The target is a TIGR03618 family F420-dependent PPOX class oxidoreductase from Actinomarinicola tropica.

Target sequence: MARGSGSTARAAPSRWSRAGDGTAGGRWGLDPPPDDAAEVMPMTTAPESDHLAEVPEDLRPLLESDAVALVSTLGAGGEPQTTPLWFLWEDGQLRFSLVEGRQKLRNLRRDPRISVVVIDPSDPTWYVELRGRIGPLVEDPALELERKVAEKYRGAHVDVEPPGTVRWATHVVPHKVTGQRGH

Starting binder: MGYSVPIVLAFFLTIIAKLPDGEAATKLANLVDAEFDNSDDPDVLDEEKAEKVLKSLERVIKDGNLTPEEKKELEEDLKNLKKDVKEVLEEQQ

Every structure here was predicted, and every verdict on binding was computed from those models rather than measured.

Round 1 made two mutations in the binder's first helix, L to M at position 9 and A to Q at position 10. L9 had rested against target P84, and A10 against target V68. The pair was expected to reduce affinity, so the starting binder remained the template, the best design so far. M9 reached target T83 as well as P84, and Q10 added a hydrogen bond to the backbone of target V68. Burying a polar amide may have cost more than that bond repaid, though neither mutation was tried alone.

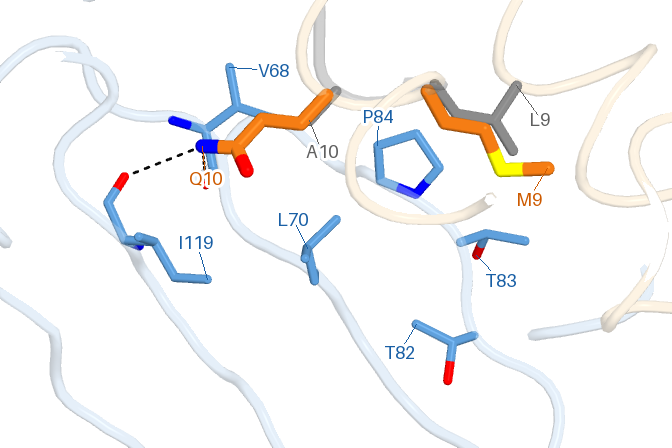
L to M at position 9 and A to Q at position 10 near target V68, T83 and P84, with old side chains gray, new ones orange and target residues blue. These views use one predicted model apiece and draw its polar contacts as dashes; the text follows the consensus of the predictions, so the two can differ.

Round 2 combined L to M at position 13 with D to N at position 33. L13 had nestled among target V68, P84, L85 and W86, while D33, in the second helix, had formed salt bridges with target R102 and K104. Predicted affinity fell, and the binder could not be placed reliably. Either reshaping a hydrophobic anchor or removing the charge could have been responsible.

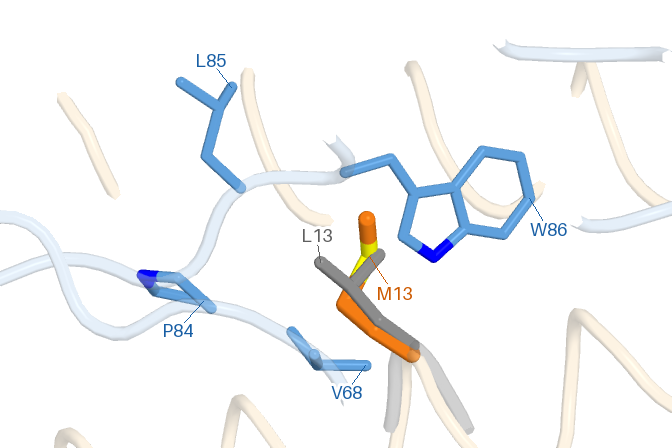
L to M at position 13, with target V68, P84, L85 and W86.

Round 3 changed D to E at position 37. This loop aspartate had lain along target R102, Q103 and K104, hydrogen bonding to the backbone of the latter two and pairing with the charge of K104. The mutation was predicted to be harmful. E37 kept the salt bridge but lost target Q103, and the binder shifted, breaking the bond from its N30 to target R167. The site seemed to need aspartate's short reach as well as its charge.

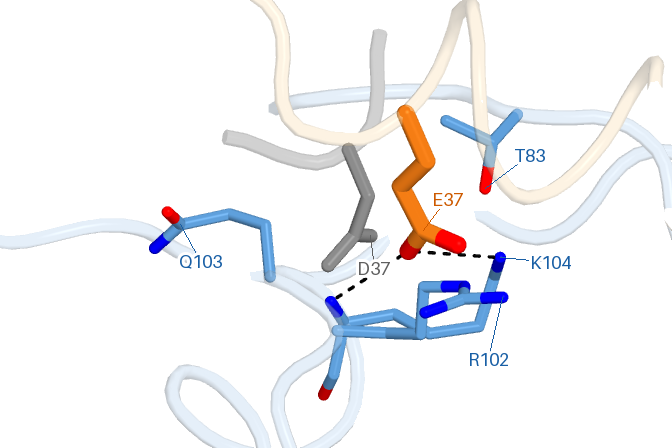
D to E at position 37, with target R102, Q103 and K104.

In round 4, A to R at position 17 accompanied T to F at position 26. A17 had touched target W86 and Y153; T26 had touched target V160 and hydrogen bonded to target R154. Together they were predicted to destabilize the complex. R17 gained a salt bridge to target D66, and F26 spread over target E146, V160 and E161, but binder A10 left target V68. The extra bulk probably pushed the binder out of position.

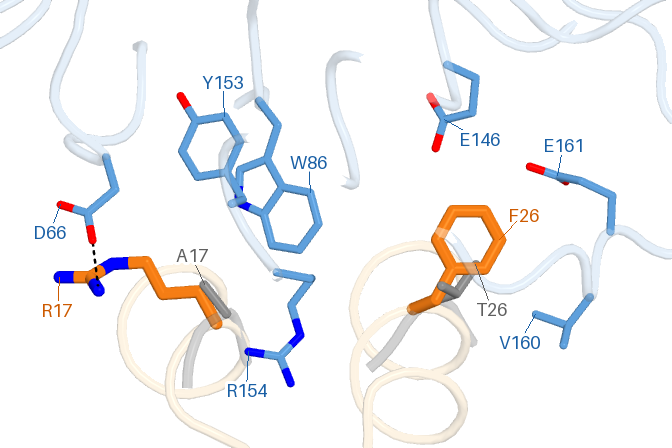
A to R at position 17 and T to F at position 26, with target D66, W86, Y153 and V160.

Round 5 tried L to V at position 13, in the hydrophobic patch around target W86, with K to Y at position 27, which had leaned on target V160. Predicted affinity fell sharply. No dependable model of the complex emerged, leaving no new contacts to explain the loss.

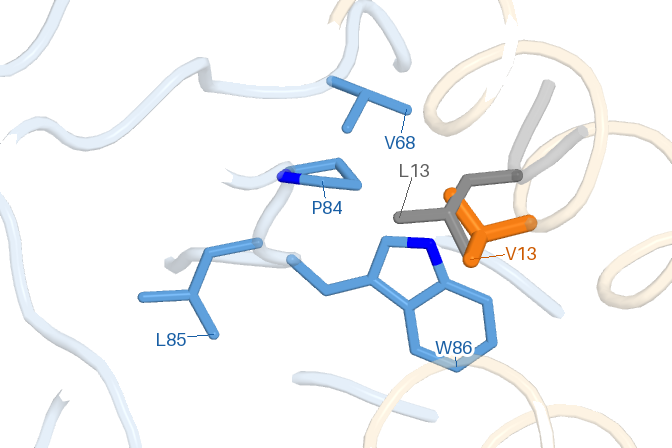
L to V at position 13, with target V68, P84, L85 and W86.

Round 6 paired A to L at position 25, beside target R154, with D to E at position 33, the partner of target R102 and K104. This was expected to reduce affinity greatly, and the binder's placement was again uncertain. Both side chains grew, so crowding was a plausible cause.

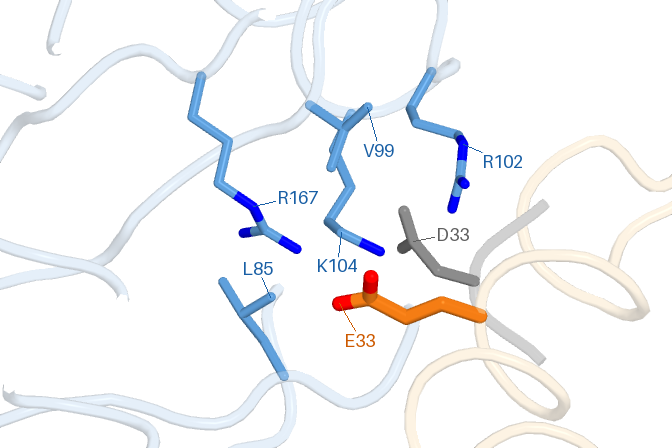
D to E at position 33, with target R102, K104 and R167.

Round 7 reversed a charge in the fourth helix, E to K at position 90, where the glutamate had no lasting contact with the target. The mutation was predicted to be harmless but brought no gain, and was not kept. K90 also stayed clear of the target, although the binder moved and its F11 met target W16.

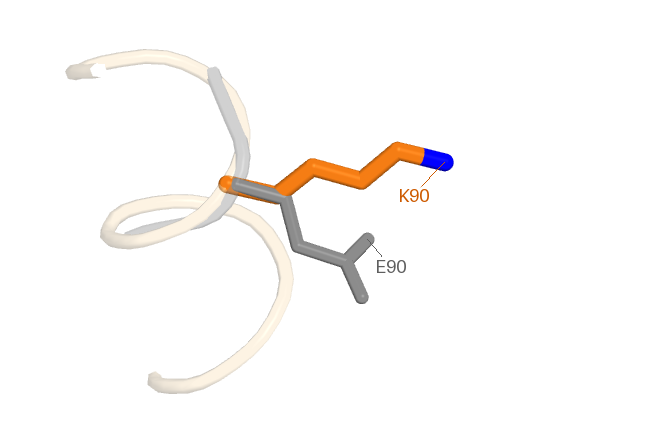
E to K at position 90, with the old binder overlaid on the new pose and no target residue near enough to draw.

Round 8 tested L to V at position 13 alone, shortening the side chain that had touched target V68, P84, L85 and W86. It was predicted to destabilize the complex. V13 reached only target V68, and binder I16 came away from target W86. Valine was apparently too short to fill the patch. The larger loss in round 5 suggested that the tyrosine at position 27 had added harm there.

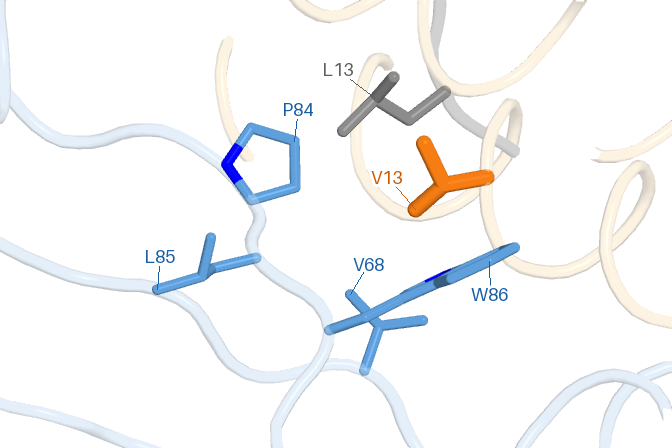
L to V at position 13, with target V68, P84, L85 and W86.

Round 9 changed A to L at position 10, next to target V68. Predicted affinity held about level, and the template stayed. L10 extended to target L70 and P84, so there appeared to be room for a larger hydrophobic group, but little reward for it.

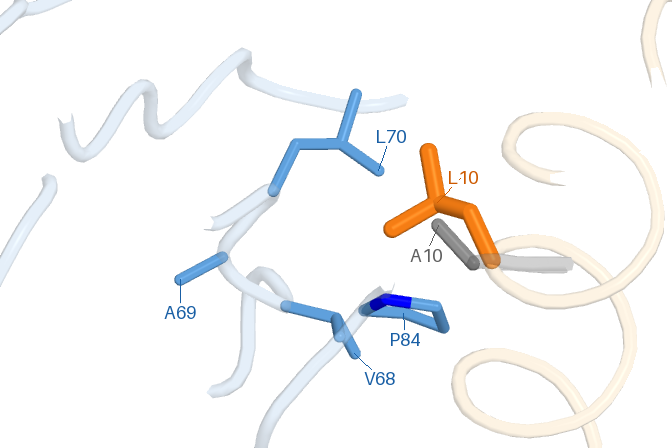
A to L at position 10, with target V68, L70 and P84.

Round 10 made T to I at position 26, replacing the residue that had touched target V160 and hydrogen bonded to target R154. This was expected to leave affinity much as it was, and was set aside. I26 lay against target V158 and V160, and the added hydrophobic contact may have offset the lost bond.

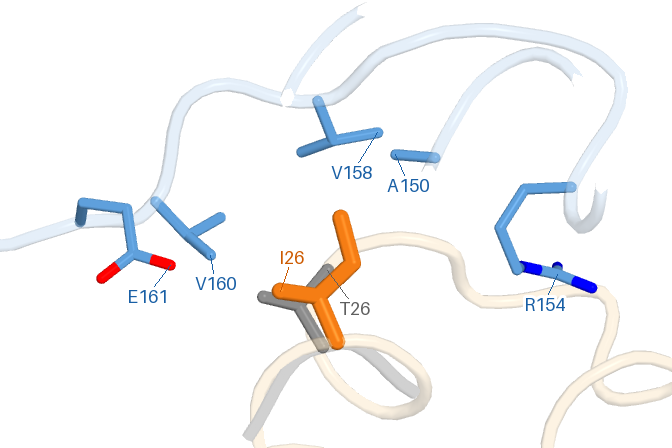
T to I at position 26, with target R154, V158 and V160.

Round 11 joined I to M at position 7, which had only grazed target L70, with A to I at position 17, against target W86 and Y153. The pair was predicted to be harmless, without displacing the template. M7 settled onto target L70 and I17 kept the alanine's partners, while binder N30 lost its bond to target E161. Small gains and losses may have cancelled.

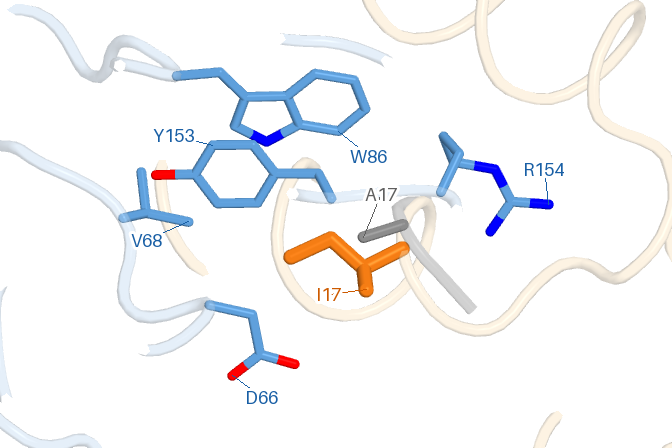
A to I at position 17, with target W86 and Y153.

Round 12 changed D to G at position 43, a loop residue with no persistent target contact. Predicted affinity rose greatly, and this design became the template. The binder shifted, but G43 made no lasting contact either, so its contacts did not explain the gain. Glycine permits backbone angles that other residues disfavor, and it may have let the loop settle more comfortably.

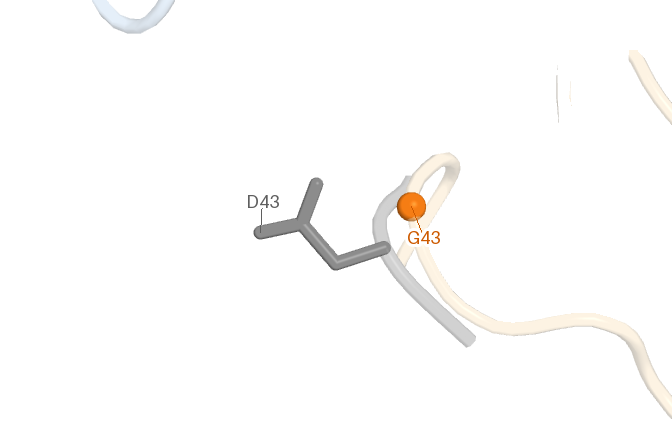
D to G at position 43, with the old binder overlaid on the new pose and no target residue near enough to draw.

Round 13 introduced L to W at position 81, in the fourth helix and without a regular partner on the target. The mutation was predicted to be very harmful. W81 found no partner either, yet the binder moved. The large ring may have disturbed the packing of the binder's own helices.

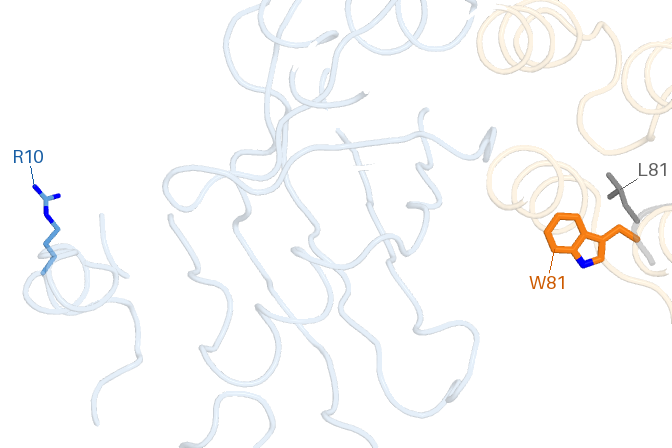
L to W at position 81, with target R10.

Round 14 combined N to W at position 30 with P to A at position 42. In the template, N30 had hydrogen bonded to target R167 and P42 had touched target Q81. The pair was expected to enhance affinity, and both mutations were carried forward. W30 lay on target E161 and P162, A42 stayed against target Q81, and the backbone of binder D37 now bonded to that of target Q103. A broad ring against proline and a freer loop were both plausible contributors, but could not be separated.

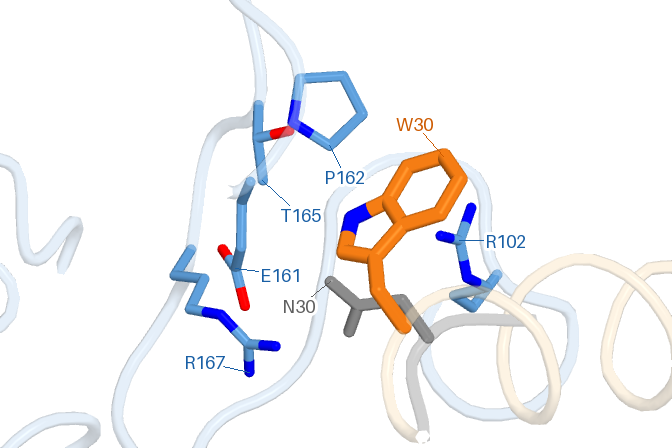
N to W at position 30, with target E161, P162, T165 and R167.

Round 15 changed N to E at position 80, which had just brushed target R18. Predicted affinity hardly moved, and the template was retained. E80 formed no lasting salt bridge or other target contact, suggesting that this position mattered little.

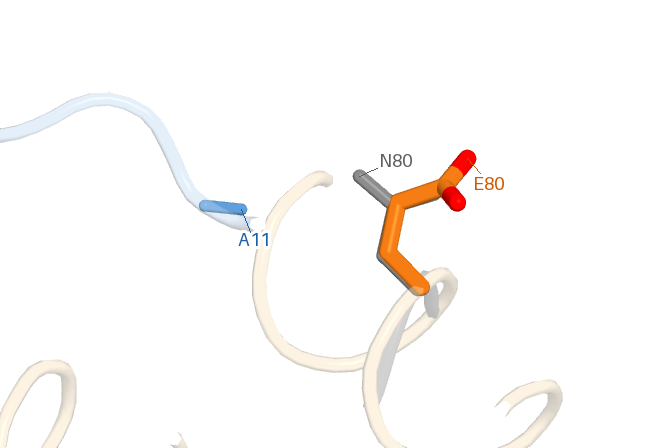
N to E at position 80, with the old binder overlaid on the new pose and target A11 drawn.

Round 16 brought A to F at position 17 and T to Y at position 26, whose template residues had touched target Y153 and V160, respectively. They were predicted to destabilize the complex severely. F17 moved to target R154, and Y26 made extensive contacts, including hydrogen bonds to target E146 and E161. However, binder A10 lost target V68 and binder L13 lost target W86. As in round 4, bulk at both positions seemed to pry the first helix off its hydrophobic patch.

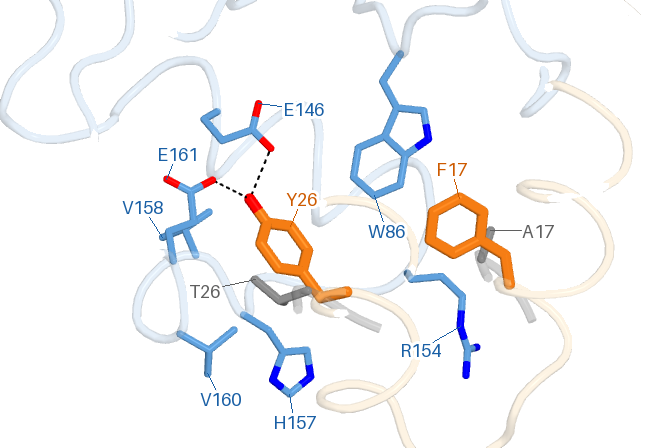
A to F at position 17 and T to Y at position 26, with target W86, E146, R154 and E161.

Round 17 paired A to E at position 34, at the fringe of target R102, with E to K at position 90, away from the interface. The combination was predicted to be helpful and became the template. E34 still only skimmed target R102 and K90 remained out of contact, but the loop resettled: binder N38 bonded to target R102, binder D40 bonded to target Q81, and binder A42 moved to target Q103. Extra negative charge may have suited this basic region. The lysine alone had been neutral in round 7, which pointed tentatively to the glutamate, although that test used an earlier template.

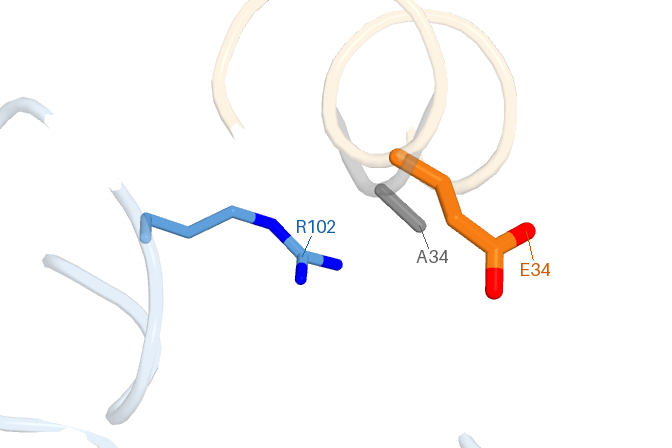
A to E at position 34, with target R102.

Round 18 tried P to N at position 6, which had rested on target T82, with S to D at position 39, which had lightly touched target Q103 and R106. Predicted affinity dropped steeply. N6 still met target T82 and D39 formed no salt bridge, while binder A17 lost target Y153 and binder N38 lost its bond to target R102. Losing proline's rigidity or adding charge to an already acidic loop might have unsettled the fit.

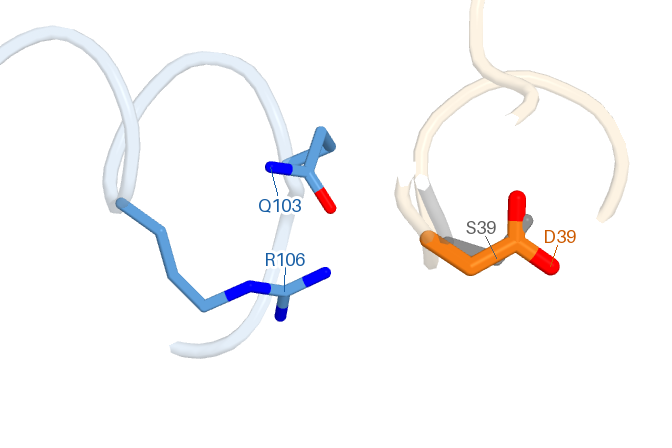
S to D at position 39, with target Q103 and R106.

The best design overall came from round 17, carrying W30, E34, A42, G43 and K90. Its interface was modelled with confidence, and its predicted affinity was far above that of the starting binder.

Final binder: MGYSVPIVLAFFLTIIAKLPDGEAATKLAWLVDEEFDNSDDAGVLDEEKAEKVLKSLERVIKDGNLTPEEKKELEEDLKNLKKDVKEVLKEQQ

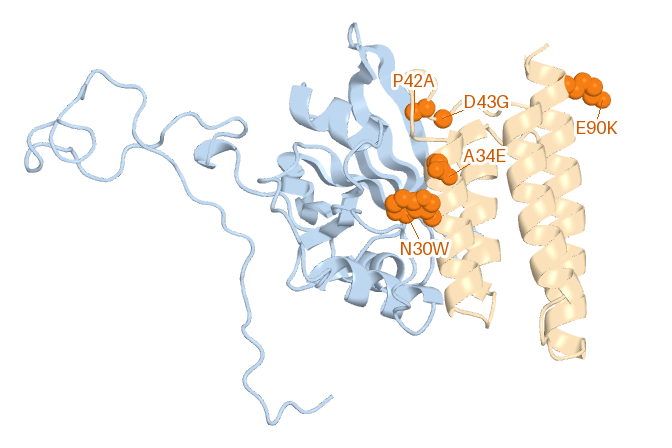
The whole final complex, with the target pale blue, the binder pale orange and the side chains that differ from the start as orange spheres.

On this target, the predictions favor a hydrophobic first helix across target V68, P84, L85 and W86, anchored by leucine at binder position 13 and supported by P6, L9, A10 and I16. Binder positions 17 and 26 suit small or moderate side chains, with isoleucine tolerated at either. The basic stretch from target R102 to K104 is best met by aspartates at binder positions 33 and 37, with the clearest evidence at 37. The models also favor glycine at binder position 43, and tryptophan at 30, against target V99, E161, P162 and T165, together with alanine at 42. They disfavor shortening binder L13, lengthening D37, enlarging positions 17 and 26 together with arginine or aromatic residues, and placing tryptophan at 81. New contacts were not predicted to pay when they displaced the existing hydrophobic ones.